Engineer: The target is the ribonuclease P protein component from a Rhodospirillaceae bacterium: MPQTALISVLKKRSEFTAVSAVRKRFVTPGFIMQIAPRDPSLTPPIAYGLTTSKKMVSNLAVDRNRARRRLRALVQEYLPALGAPHTNYVFLARKEILSLPHATLRQDLEKAIQRLKL

The starting antibody Fv is: VH: EVQLVESGGGLVQPGGSLRLSCAASGFTFSDKEMNWVRQAPGKGLEWVGFIRSKDLGYTTEYSTSVKGRFTISRDNSKNTLYLQMNSLRAEDTAVYYCARFPSNDDDDFWGQGTLVTVSS VL: DIQMTQSPSSLSASVGDRVTITCRASSSIQGIHWYQQKPGKAPKLLIYDVFFLDSGVPSRFSGSGSGTDYTLTISSLQPEDFATYYCQQDFNIPDTFGQGTKLEIK

Analyst: All structures and outcomes here are computed predictions, with no experimental measurement behind them.

Engineer: With heavy (HC) and light (LC) chains each numbered sequentially, what do HC Asp55Asn and Leu56Ile in CDR-H2 do?

Analyst: They make binding much less likely, by the model. HC Asp55 originally forms a salt bridge with target Arg13 and a hydrogen bond with Thr17, while HC Leu56 rests against target Thr17 and Ala21. The variant has no reliable placement, so lost charge and altered branching both remain suspects.

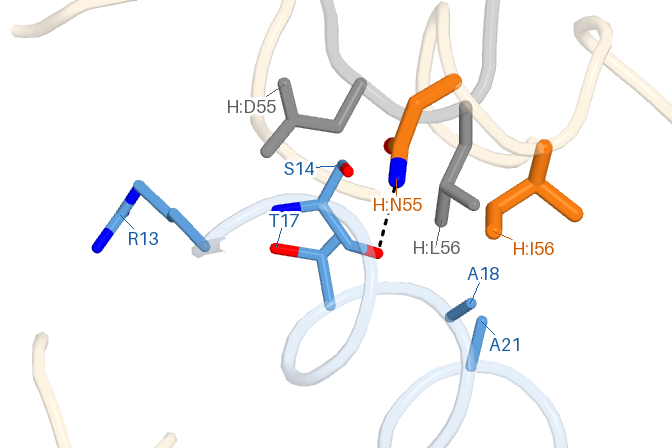
HC Asp55Asn and Leu56Ile near target Arg13, Thr17 and Ala21, with old side chains gray, new ones orange and target residues blue. Here and below, any dashes link polar atoms that lie close in one sampled model; the text goes by what most predictions agree on, which may be fewer bonds.

Engineer: What about HC Ser53Gln and Asp55Tyr, plus HC Asn104Ser in CDR-H3?

Analyst: Predicted binding is again far less likely, with no dependable structure. Tyrosine cannot keep the salt bridge to target Arg13, and serine may fall short of target Met56 and Leu92, which HC Asn104 reaches. The starting design remains the baseline.

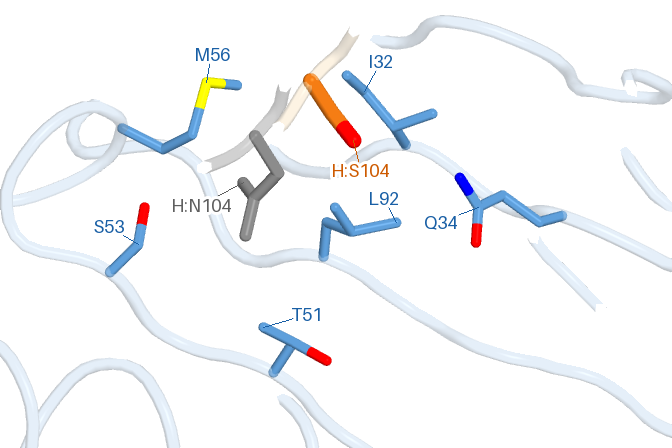
HC Asn104Ser near target Ser53, Met56 and Leu92.

Engineer: And HC Pro102Ile in CDR-H3 with LC Ile93Leu in CDR-L3?

Analyst: This pair is more likely to bind, by the model, and becomes the baseline. HC Ile102 packs against target Lys55, which proline only grazes, while LC position 93 brushes target Arg23 either way. The new packing may outweigh the loss of backbone hydrogen bonds from HC Ser103 and Asp106 to that lysine, and of HC Phe50's packing against that arginine.

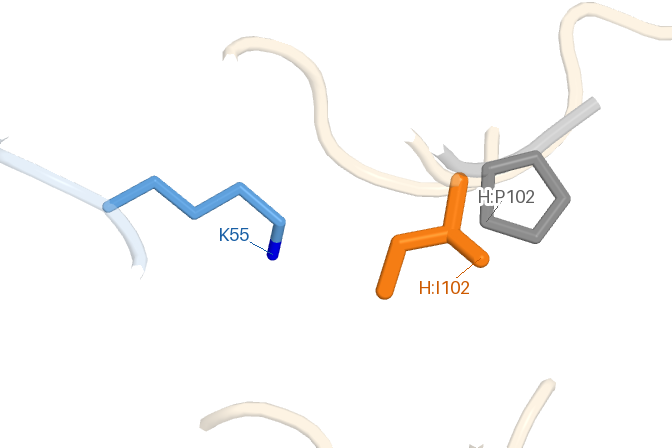
HC Pro102Ile beside target Lys55.

Engineer: The next step combines HC Ile102Tyr with LC Phe91Leu in CDR-L3.

Analyst: The model finds it much less likely to bind and cannot place it convincingly. Tyrosine may be too bulky beside target Lys55, or leucine may poorly replace the ring lying against target Arg25.

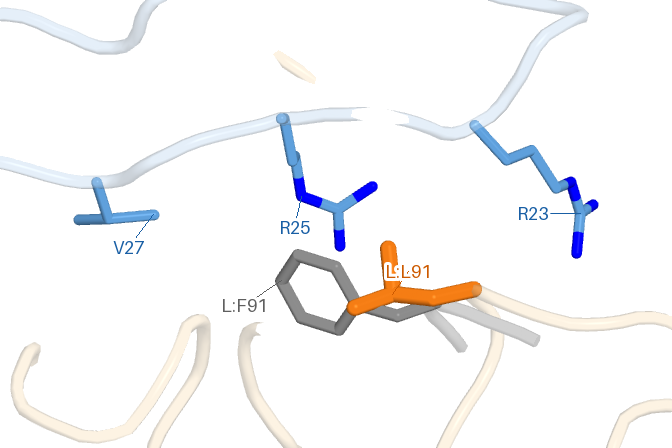
LC Phe91Leu near target Arg23, Arg25 and Val27.

Engineer: How about HC Phe50Ser in CDR-H2, HC Asp105Thr in CDR-H3 and LC Phe52Gln in CDR-L2?

Analyst: Binding becomes far less likely in the prediction. LC Gln52 gives up the ring's packing against target Val27 and Arg94, while the HC swaps alter only marginal contacts. The antibody also shifts, breaking HC Asp31's salt bridge to target Arg13 and HC Asp55's hold on target Thr17. No single swap can be blamed.

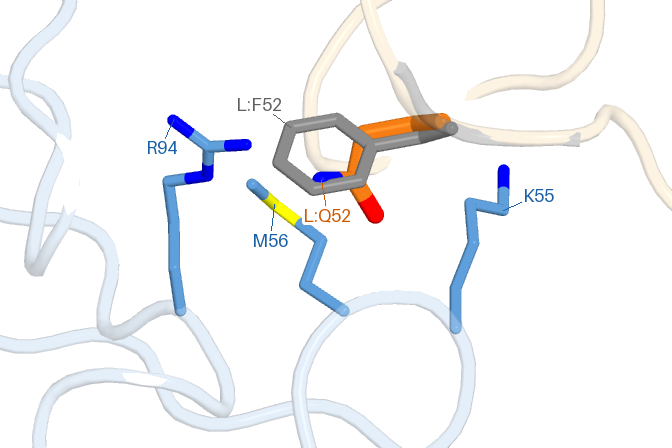
LC Phe52Gln near target Lys55, Met56 and Arg94, with the old binder overlaid on the new pose.

Engineer: What comes of HC Asn104Ile with the framework swap LC Tyr48Ser?

Analyst: That design is less likely to bind, by the model. Isoleucine keeps the backbone hydrogen bond to target Ser53 and adds packing with target Thr51 and Met56, but serine loses LC Tyr48's contact with that methionine. Losing the ring may cost more than isoleucine adds.

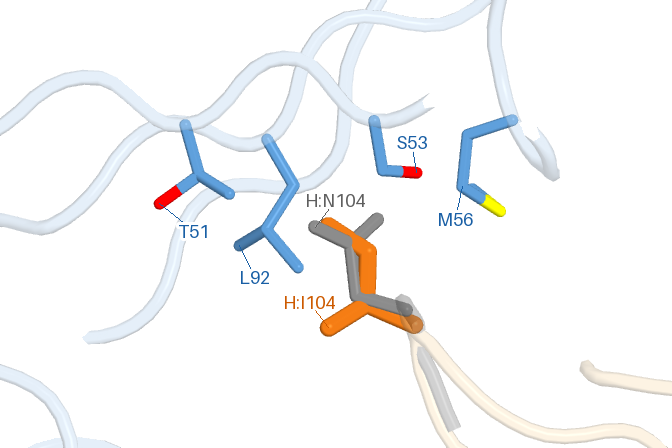
HC Asn104Ile among target Thr51, Ser53, Met56 and Leu92.

Engineer: And HC Ile102Pro with HC Asn104Pro?

Analyst: The model rates binding less likely. HC Pro104 keeps asparagine's contacts, and the backbone hydrogen bonds to target Lys55 return, but isoleucine's packing against it goes. That loss, or a stiffer loop, could be responsible.

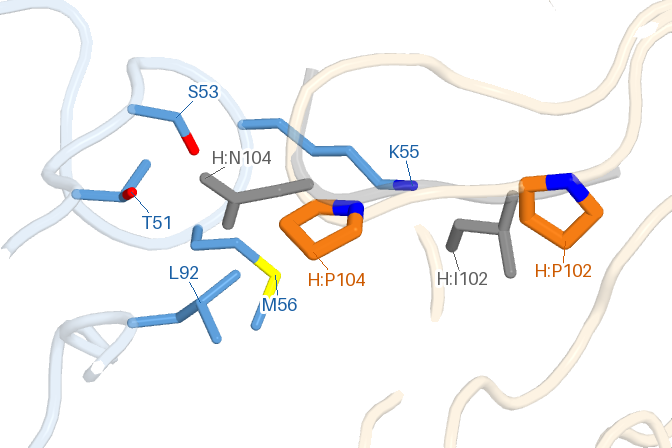
HC Asn104Pro and Ile102Pro near target Ser53, Lys55 and Leu92.

Engineer: In CDR-L1, what do LC Gln30Glu and Gly31Thr do?

Analyst: Together they make predicted binding more likely, and both join the baseline. LC Glu30 trades contact with target Leu116 for packing against Phe26 and a salt bridge with Arg115, which neutral glutamine cannot form. LC Thr31 supplies a side chain against target Arg25. Nearby, LC Phe91 moves from that arginine to target Lys24 and Leu116, and LC Asn92 gains a hydrogen bond to the same lysine, although HC Asn104 leaves target Leu92.

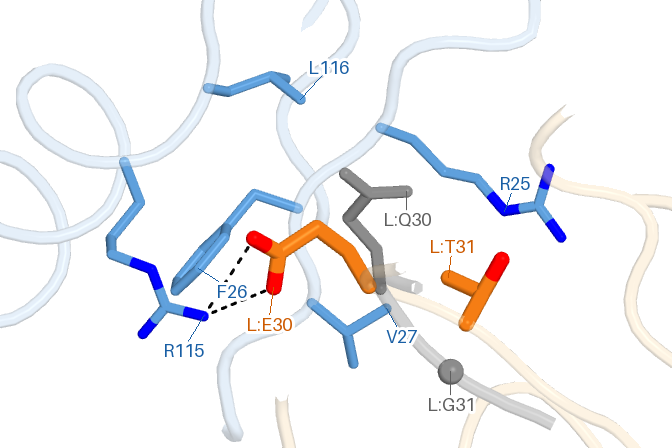
LC Gln30Glu and Gly31Thr near target Arg25, Phe26, Arg115 and Leu116.

Engineer: Now take HC Asp55Asn with HC Ile102Phe.

Analyst: This variant is much less likely to bind, by the model. Phenylalanine still lies against target Lys55, but asparagine loses the salt bridge to target Arg13 and the hydrogen bond to Thr17. Other contacts rearrange both ways, so the missing charge is a plausible cause without being isolated.

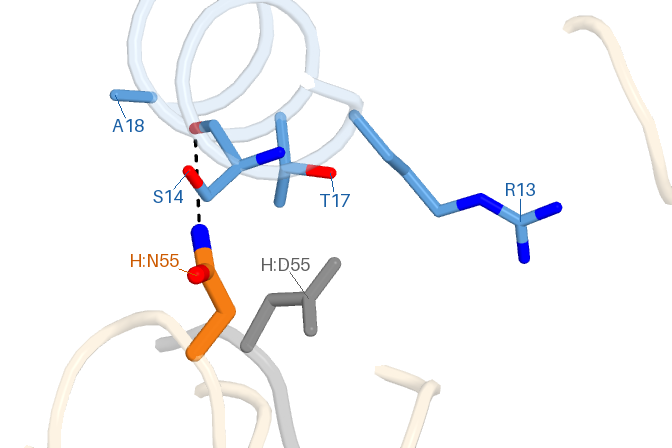
HC Asp55Asn near target Arg13 and Thr17.

Engineer: What about HC Asp106Arg and Asp107Leu in CDR-H3?

Analyst: Modelled binding is far less likely, and no trustworthy arrangement emerges. Both aspartates only skim target Lys55 in the baseline, so direct contacts explain little. Removing acids and adding arginine probably suits this positively charged surface poorly.

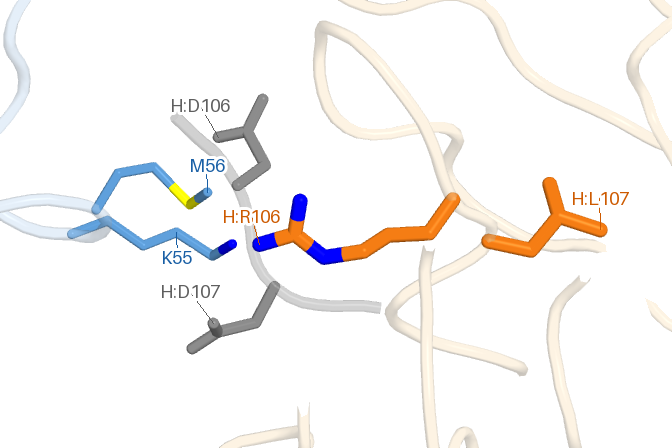
HC Asp106Arg and Asp107Leu near target Lys55 and Met56, with the variant overlaid on the earlier pose.

Engineer: This step combines HC Asn104Tyr with LC Phe52Val and Asp54Glu in CDR-L2.

Analyst: It is more likely to bind, by the model, and all three swaps carry forward. HC Tyr104 keeps the backbone bond to target Ser53, packs against target Ile32, Met56 and Leu92, and hydrogen-bonds to target Arg25. A ring with a polar tip seems suited to that mixed patch. The longer LC Glu54 gains a salt bridge with target Lys55, and LC His33 gains a hydrogen bond to target Arg25. These gains apparently offset LC Val52's faint contact with target Val27 and Arg94, and HC Ile102's lost packing.

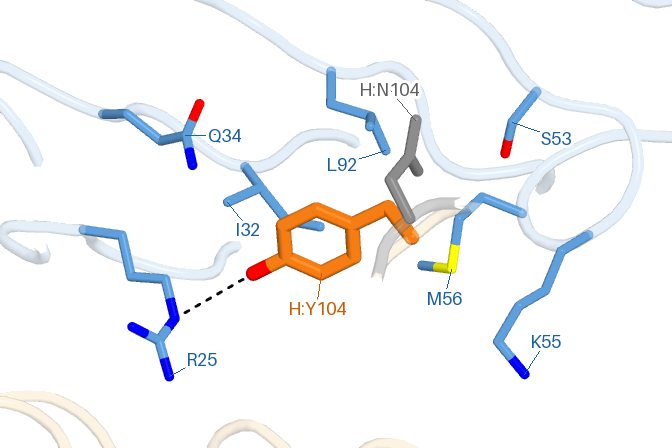
HC Asn104Tyr among target Arg25, Ile32, Ser53, Met56 and Leu92.

Engineer: How does HC Asp55His fare alongside LC His33Asp in CDR-L1?

Analyst: Binding is predicted to be less likely. HC His55 merely brushes target Arg13 and Thr17, and LC Asp33 loses histidine's hydrogen bond to target Arg25. An added acid presumably needs the reach and orientation to meet its partner.

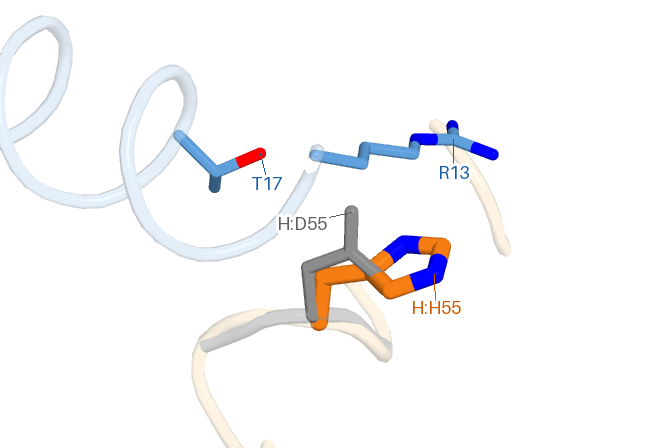
HC Asp55His beside target Arg13 and Thr17.

Engineer: And HC Leu56Phe with LC Phe91Ile?

Analyst: The model judges that pair much less likely to bind. HC Phe56 retains contact with target Thr17 and Ala21, but LC Ile91 loses the packing against target Lys24 and Leu116. LC Glu30's salt bridge and LC Asn92's hydrogen bond also disappear, suggesting that the LC ring helps position its neighbors.

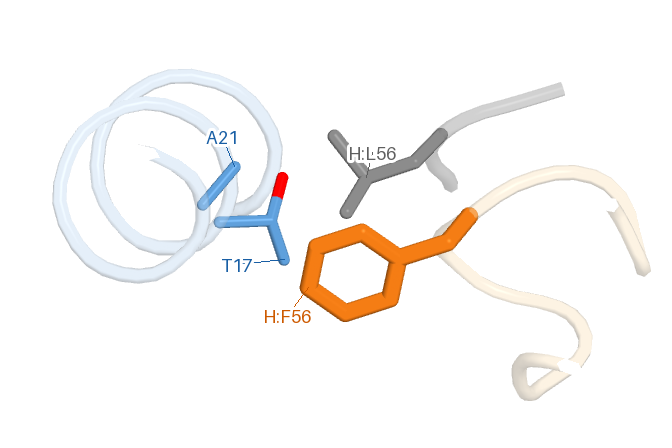
HC Leu56Phe beside target Thr17 and Ala21.

Engineer: What about HC Glu33Ser in CDR-H1 with LC Asp95Tyr in CDR-L3?

Analyst: They leave the design far less likely to bind, by the model. LC Tyr95 replaces a salt bridge to target Arg23 with a hydrogen bond, and HC Ser33 loses a glancing contact there. Stripping negative charge from around this arginine is the likely cost.

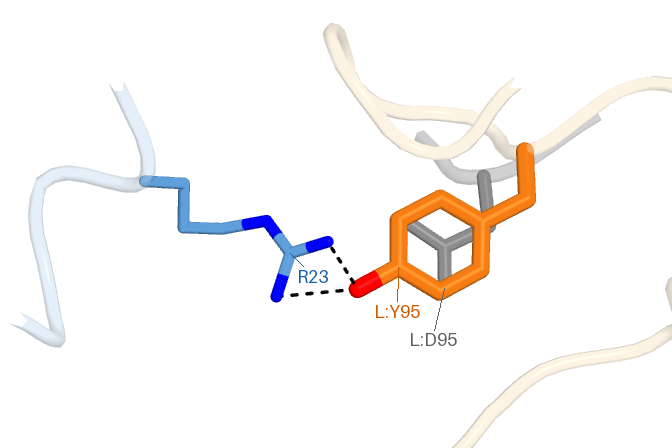
LC Asp95Tyr beside target Arg23.

Engineer: Which design is best overall?

Analyst: The baseline carrying HC Pro102Ile and Asn104Tyr with LC Gln30Glu, Gly31Thr, Phe52Val, Asp54Glu and Ile93Leu. Its interface is confidently predicted, and the model finds it far more likely to bind than the start. Its sequence is: VH: EVQLVESGGGLVQPGGSLRLSCAASGFTFSDKEMNWVRQAPGKGLEWVGFIRSKDLGYTTEYSTSVKGRFTISRDNSKNTLYLQMNSLRAEDTAVYYCARFISYDDDDFWGQGTLVTVSS VL: DIQMTQSPSSLSASVGDRVTITCRASSSIETIHWYQQKPGKAPKLLIYDVFVLESGVPSRFSGSGSGTDYTLTISSLQPEDFATYYCQQDFNLPDTFGQGTKLEIK

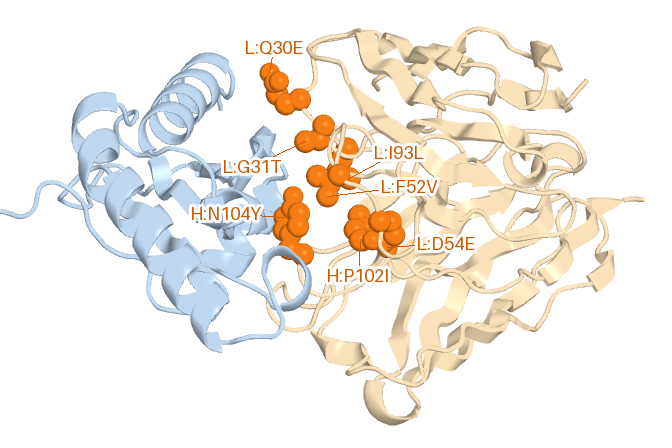
The final complex, with the target pale blue, the binder pale orange and side chains that differ from the start as orange spheres.

Engineer: What does this target want from a binder?

Analyst: The predictions favor acids placed against its basic residues: HC Asp55 at target Arg13, LC Asp95 at target Arg23, LC Asp49 and Asp90 at target Arg25, HC Asp107 and LC Glu54 at target Lys55, and LC Glu30 at target Arg115.

They also favor aromatic packing: HC Tyr104 and LC Tyr48 around target Met56, LC Phe51 at target Val27, and LC Phe91 at target Lys24 and Leu116. HC Leu56 adds hydrophobic contact at target Thr17 and Ala21.

Because the swaps come in groups, individual roles remain inferences. Still, every variant replacing HC Asp55 or LC Phe91 fares worse, and the predictions also argue against shrinking LC Tyr48 or removing acids near target Arg23 and Lys55.